Engineer: The target is a universal stress protein from Lactobacillaceae, with this sequence: MQVYENILAPVDGSKATEAVLDTAIQVAKRNETRLDILNVLEINQFADGYGGAVSGDVIYKMVDDIESQLREYQKKAQDAGVKDVEIHVRFGNPKTVISNEFPRDHKNGLIVIGTTGMNAVERLVVGSVTSYVTRSAVSDVLIVK

The starting minibinder is: MRERRRLRIEEFLREVKEEVEKTGLNELEAIRALVEILKENGASRDDLDLFFLVAFKVFDKEDVAKVVFEFFNQ

Computed backbone of the complex, before any changes:
Amino acid sequence: MQVYENILAPVDGSKATEAVLDTAIQVAKRNETRLDILNVLEINQFADGYGGAVSGDVIYKMVDDIESQLREYQKKAQDAGVKDVEIHVRFGNPKTVISNEFPRDHKNGLIVIGTTGMNAVERLVVGSVTSYVTRSAVSDVLIVK
Amino acid sequence: MRERRRLRIEEFLREVKEEVEKTGLNELEAIRALVEILKENGASRDDLDLFFLVAFKVFDKEDVAKVVFEFFNQ
Repeated sequence: MQVYENILAPVDGSKATEAVLDTAIQVAKRNETRLDILNVLEINQFADGYGGAVSGDVIYKMVDDIESQLREYQKKAQDAGVKDVEIHVRFGNPKTVISNEFPRDHKNGLIVIGTTGMNAVERLVVGSVTSYVTRSAVSDVLIVK
Repeated sequence: MRERRRLRIEEFLREVKEEVEKTGLNELEAIRALVEILKENGASRDDLDLFFLVAFKVFDKEDVAKVVFEFFNQ
């Protein structure tokens, strides 16, 4: 019996992205299921205090860069043998999108998430998005160090 | 991303852009109207995210960014 269906791999382009993708690929292959690779474009922090701080040029560059990266990640997963790989961009708050909104929409049974920035003993082990998702997700969470 | 759906949306938005340019209509208002039409017709969140992604390739980036900000400030 399959343990998980529809694996969600949120990626942020950090150094942790590769480990997250590699683990998510292995899990998707083992479970013979879809892999959803998601980037959340966090622009809500510019909603009120710094209206001029985020221009169309900035947002466009974020969109263009992310689309290119997601296509590379999709190719990597497909080359590794995952038959059903979808890539997604969603505008919003990564905490609520990853923990609730996206998995509800796409029926992800497992969220594979990294601890972004973990590489020294004096630093926090878990980032704020990962901490929130672990506490609040509607799905099981696999944390990749 | 579903590439076929993305291409159809892009073709449609380019037709809208052409009409805006031909008629002198306000582009920002056209983008707002398209978002409202999508919402009124039950567009999913994925549909709206895809719309914005494609809109950045077709319309003026500042106009699209303004509508994106409006969407998140509701």

Analyst: All structures and outcomes here are computed predictions, not measurements.

Engineer: What does the swap K61->E do in the binder's fourth helix?

Analyst: Computed binding goes down, and the binder cannot be placed with confidence. Its lysine lay against the target's G56, D57 and Y60, so a glutamate there probably repels the aspartate.

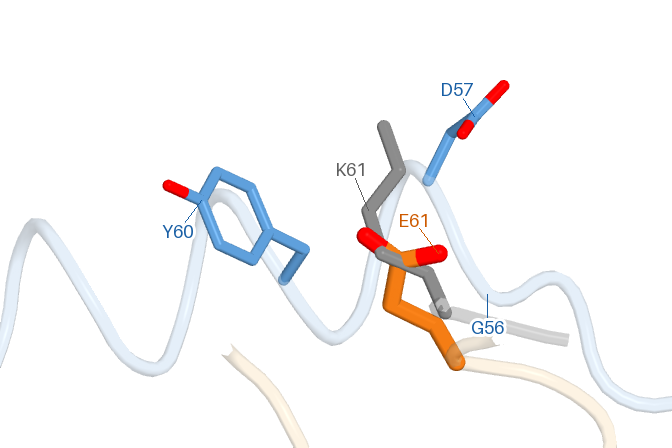
K61->E beside target G56, D57 and Y60, with the old side chain gray, the new one orange and target residues blue. Throughout, dashed lines are the polar contacts of just the one model drawn; only those that persist from model to model count as bonds in the text.

Engineer: And R6->H, in the first helix?

Analyst: The modelled interface deteriorates, again leaving the pose uncertain. The arginine formed a salt bridge with target E67, though it also sat near the target's positive R71. Histidine, shorter and mostly neutral, is unlikely to keep that bridge. The starting design stays.

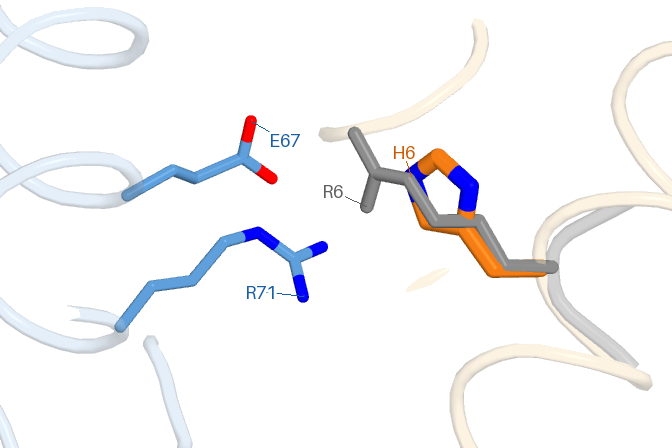
R6->H near target E67 and R71.

Engineer: What about F72->V, near the end of the fourth helix?

Analyst: Computed binding goes up sharply, making this the best design so far. The phenylalanine touched target I43, F91 and G92; valine keeps the two hydrophobic partners and lets go of the glycine. Elsewhere, binder D46 no longer sits close to the target's like-charged D105. The smaller side chain may let the surfaces settle together more comfortably.

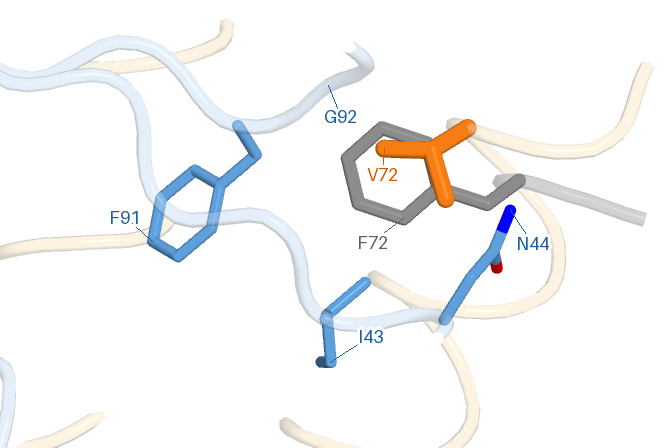
F72->V with target I43, N44, F91 and G92.

Engineer: Building on that, how does R45->W/L53->H/K61->V/F69->W fare?

Analyst: It is predicted to weaken binding greatly, and no reliable pose emerges. Binder R45 lay along target R90 and hydrogen-bonded to the backbone of F91. Binder L53 sat in the target's hydrophobic patch of V63, V89 and F91, where a polar histidine seems ill suited. On the fourth helix, K61 met target G56 and Y60, and F69 met target A47. With all of these changed, no single swap can be blamed.

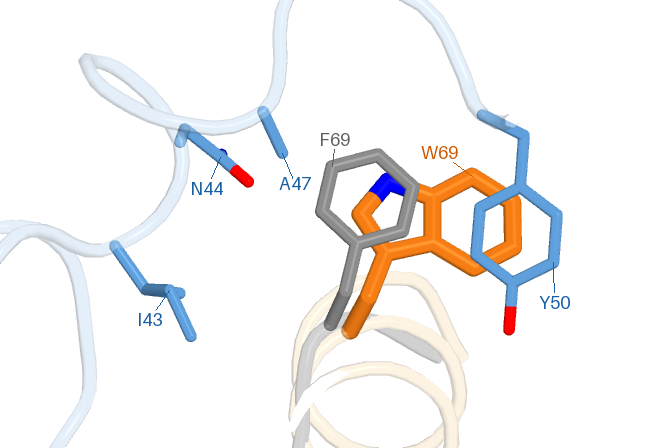
F69->W overlaid on the earlier pose, with target I43, N44, A47 and Y50.

Engineer: What comes of E3->T/L53->M/E62->T/A65->I?

Analyst: The modelled interface deteriorates badly. Binder position 3 loses its salt bridge to target R71, and position 62 loses both its contact with target S55 and its hydrogen bond to the G56 backbone. Binder F56 also slips off target Y60. The methionine keeps the leucine's partners and adds target E67, while the isoleucine gains a hold on target Y50 and I59. That extra packing apparently cannot make up for the losses.

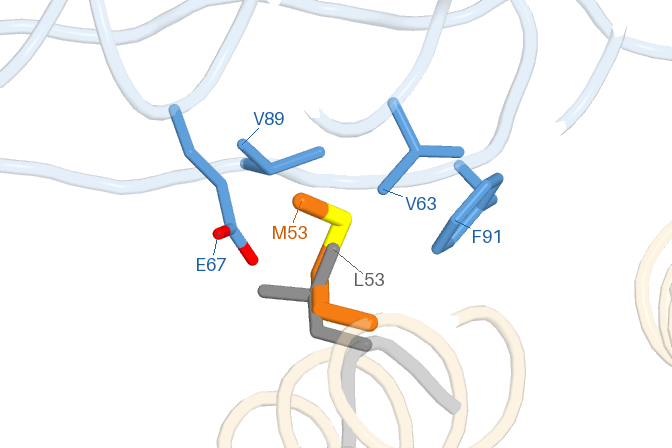
L53->M among target V63, E67, V89 and F91.

Engineer: Suppose the only swap is F56->Y, in the third helix?

Analyst: Computed binding falls steeply. Both rings touch the same target residues, I59, Y60, V63 and F91, so the contacts don't explain it. One possibility is that the added hydroxyl is costly to bury in such a hydrophobic spot.

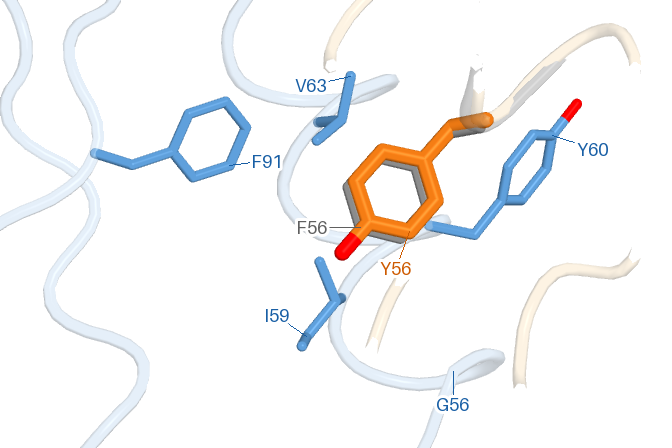
F56->Y with target G56, I59, Y60, V63 and F91.

Engineer: How about L25->A/L53->V/F56->L/F69->I?

Analyst: Computed binding is essentially unchanged, so these swaps are not kept. Binder position 25, in a loop, has no lasting target contact either way. Valine at 53 holds the hydrophobic patch and adds target E67. Leucine at 56 keeps target I59 and V63 but gives up Y60 and F91, while isoleucine at 69 extends from target A47 to I43 and V54. Gains and losses may cancel.

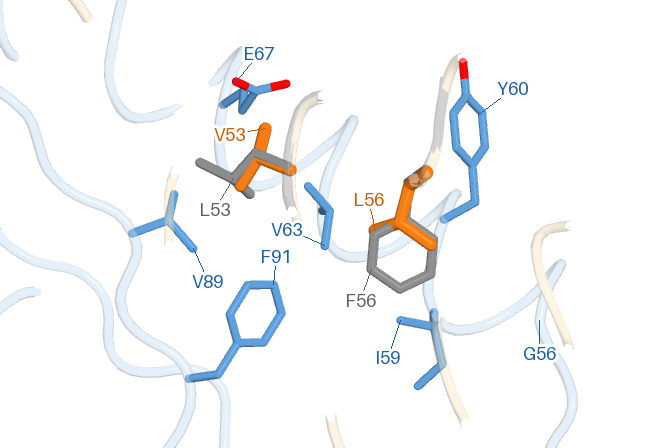
L53->V/F56->L with target I59, Y60, V63, E67, V89 and F91.

Engineer: And F56->L/K61->R?

Analyst: This pair is predicted to strengthen binding and becomes the best design so far. The leucine again touches only I59 and V63 on the target. The arginine keeps the lysine's contacts with target G56 and Y60 and adds a salt bridge to D57. That bridge is a plausible source of the gain, consistent with the earlier drop for glutamate here, but neither swap is tested alone.

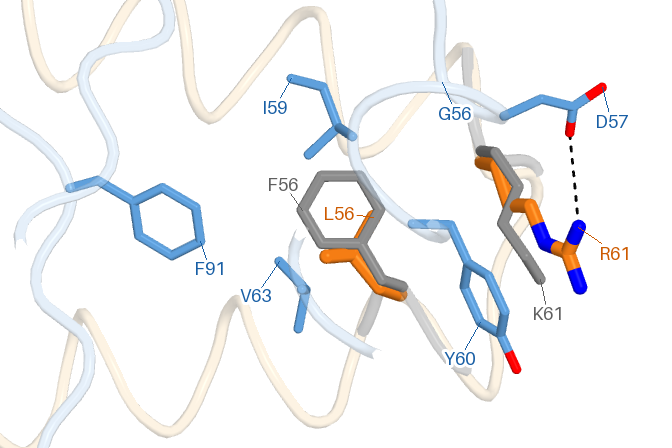
F56->L/K61->R with target G56, D57, I59, Y60, V63 and F91.

Engineer: From there, what happens with R45->Y/D46->E/R61->W/E62->S?

Analyst: The modelled interface deteriorates severely, with no dependable placement. Tryptophan cannot make binder R61's salt bridge to target D57. The other swaps also disturb polar contacts: binder R45 and E62 hydrogen-bonded to the target backbone at F91 and G56, respectively, and binder D46 paired with target R90 and H106. Their separate costs are unknown.

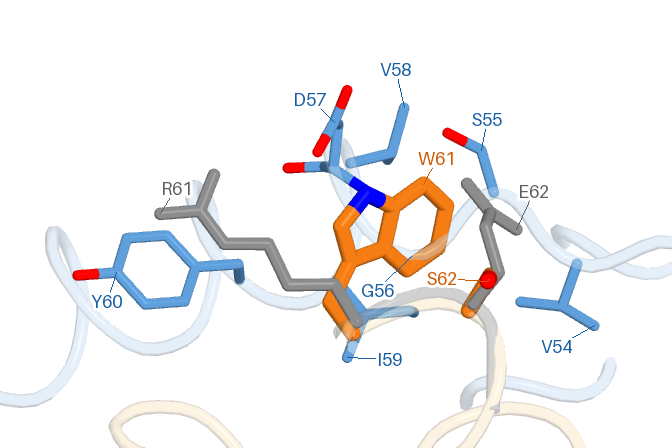
R61->W/E62->S overlaid on the earlier pose, with target S55, G56, D57 and Y60.

Engineer: What does L53->H/K57->V/R61->M/E62->Q give?

Analyst: A large drop in computed binding, and an uncertain pose. Binder K57 only grazed target Y60, and glutamine might still hydrogen-bond to the target backbone as E62 did. The likelier culprits are histidine facing the target's hydrophobic patch and methionine removing the charge beside target D57.

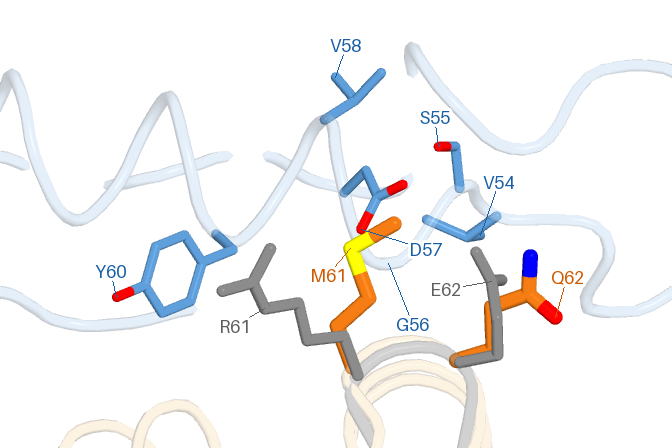
R61->M/E62->Q overlaid on the earlier pose, with target S55, G56, D57 and Y60.

Engineer: And E62->H by itself?

Analyst: The modelled interface holds about level, and the swap is not adopted. Histidine keeps the hydrogen bond to the target's G56 backbone, rests on G56 instead of S55, and removes a negative charge near target D57. Elsewhere, binder R2 loses a hydrogen bond to the backbone of target I87. Position 62 does not seem to need its charge.

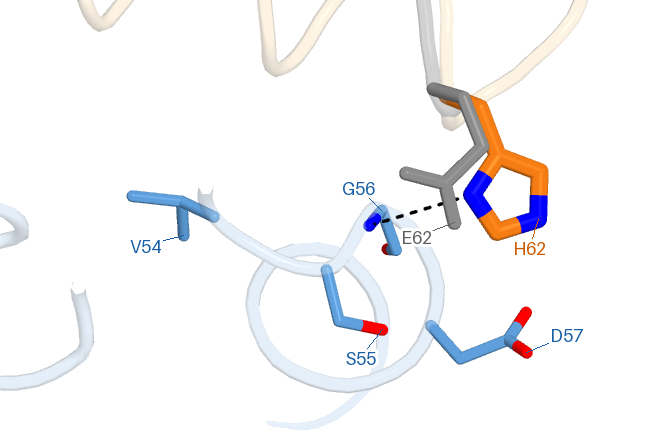
E62->H beside target V54, S55, G56 and D57.

Engineer: How does L53->V/F59->L/V68->L/F69->V turn out?

Analyst: Computed binding goes up, and this is now the best design so far. Valine at 53 retains target V63, V89 and F91 and adds E67. Leucine at 68 keeps the valine's partners, target I43 and F91. Valine at 69 only brushes target I43 and V54, where the phenylalanine packed against both and G52, and loop position 59 stays off the interface.

Elsewhere, binder R2 gains a salt bridge to target E67 and contact with I87, and binder D49 now rests on target F91. The binder may be seating better overall, but no one swap can take the credit.

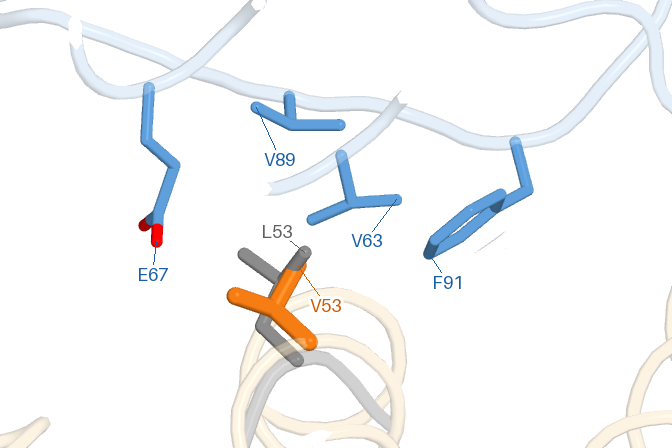
L53->V among target V63, E67, V89 and F91.

Engineer: With those carried forward, what about E62->D?

Analyst: Computed binding hardly moves, so the glutamate stays. Aspartate loses the contact with target S55 but keeps the hydrogen bond to the G56 backbone. As with histidine, preserving that bond may be enough.

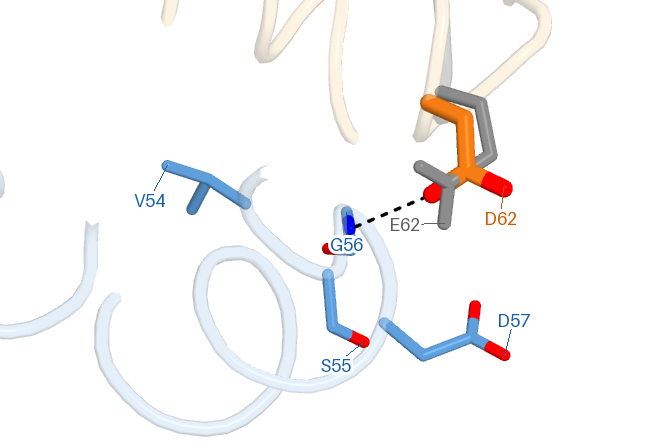
E62->D beside target V54, S55, G56 and D57.

Engineer: What is the effect of M1->L/L68->R?

Analyst: It is predicted to weaken binding drastically, and the pose becomes unreliable. The binder's first residue had no consistent target contact, whereas its L68 nestled against target I43 and F91. Forcing a charge into that hydrophobic site is the probable cause, though the swaps come together.

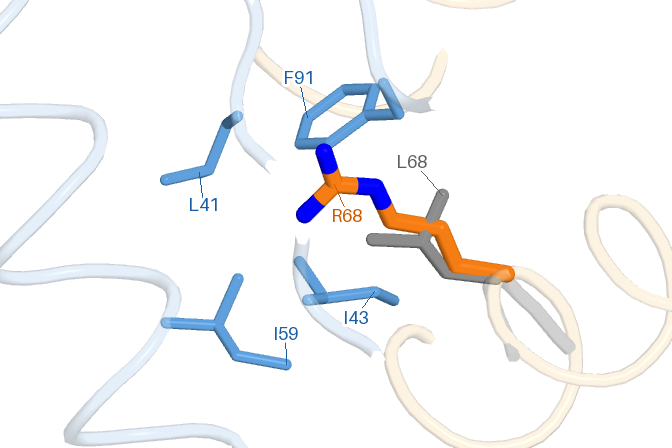
L68->R overlaid on the earlier pose, with target L41, I43, I59 and F91.

Engineer: And R2->M/E3->T/R45->E/F52->E?

Analyst: Computed binding goes far down, with no trustworthy pose. Methionine cannot reproduce binder R2's salt bridge to target E67, and its hold on target I87 is at risk too. Binder E3 only skimmed target R71. Glutamate at 45 might seem to suit target R90, but it replaces an arginine that lay along that residue and bonded to the F91 backbone. Glutamate at 52 swaps a ring for a charge against target F91. Any of several changes could be responsible.

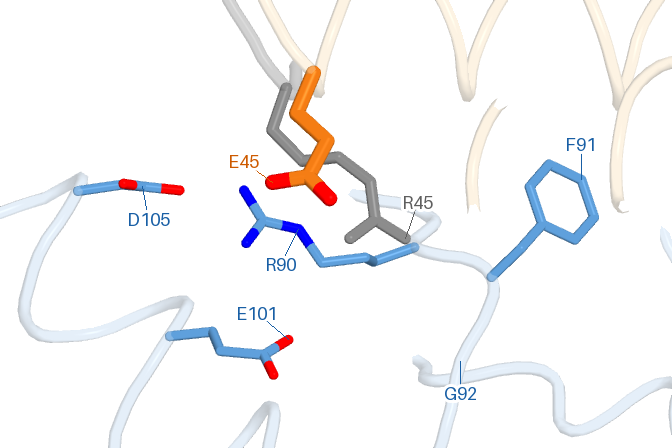
R45->E overlaid on the earlier pose, with target R90, F91, E101 and D105.

Engineer: What about R2->K/F52->Y/L56->R/E62->R?

Analyst: The modelled interface deteriorates heavily, and the binder's position is again in doubt. Arginine at 56 brings a charge to where leucine met target I59 and Y60, and tyrosine at 52 adds a hydroxyl near target F91. Lysine at 2 keeps the charge but may miss the arginine's bond to the target's I87 backbone, while arginine at 62 may disturb the bond to G56. Added polarity at the hydrophobic sites is a reasonable suspect, but unproven.

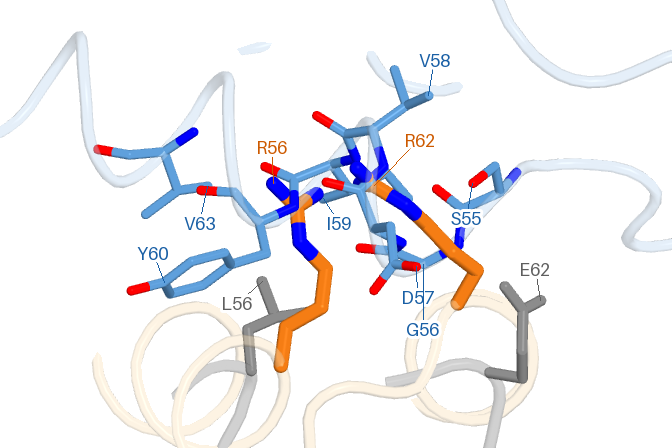
L56->R/E62->R overlaid on the earlier pose, with target S55, G56, D57, I59, Y60 and V63.

Engineer: Which design is best overall?

Analyst: The one carrying L53->V/F56->L/F59->L/K61->R/V68->L/F69->V/F72->V. Its modelled interface is confident and greatly improved over the start: MRERRRLRIEEFLREVKEEVEKTGLNELEAIRALVEILKENGASRDDLDLFFVVALKVLDREDVAKVLVEFVNQ

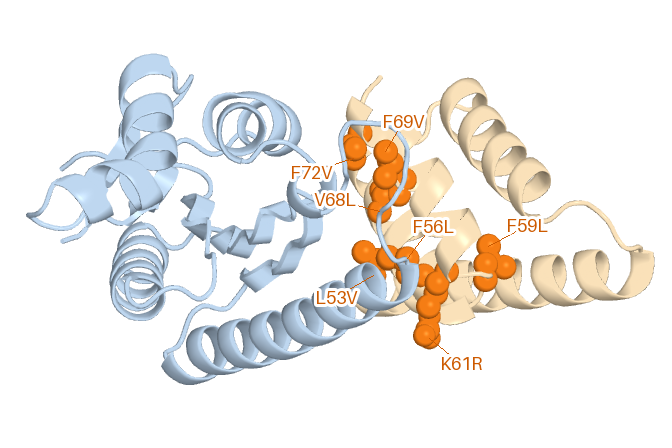
The final complex, with the target pale blue, the binder pale orange and side chains that differ from the start as orange spheres.

Engineer: So what does this target want from a binder?

Analyst: The predictions favor a hydrophobic center covering target F91 and the nearby I43, I59, Y60, V63 and V89. The binder supplies it with F52, V53, L56, L68 and V72. Bigger is not necessarily better there: valine in place of phenylalanine at 72 is the clearest single gain.

Around that center, they favor arginines at binder positions 2 and 6 for target E67, and at 61 for target D57. The best design also keeps R45, D46 and D49 around target R90, although their individual contributions are untested, and its N73 hydrogen-bonds to target N44. Binder position 62 accepts glutamate, aspartate or histidine, each bonding to the target's G56 backbone.

The predictions argue against tyrosine at binder position 56, glutamate at 61 and histidine at 6. Less directly, since the evidence comes from combined swaps, they also disfavor polar or charged side chains elsewhere in the hydrophobic center.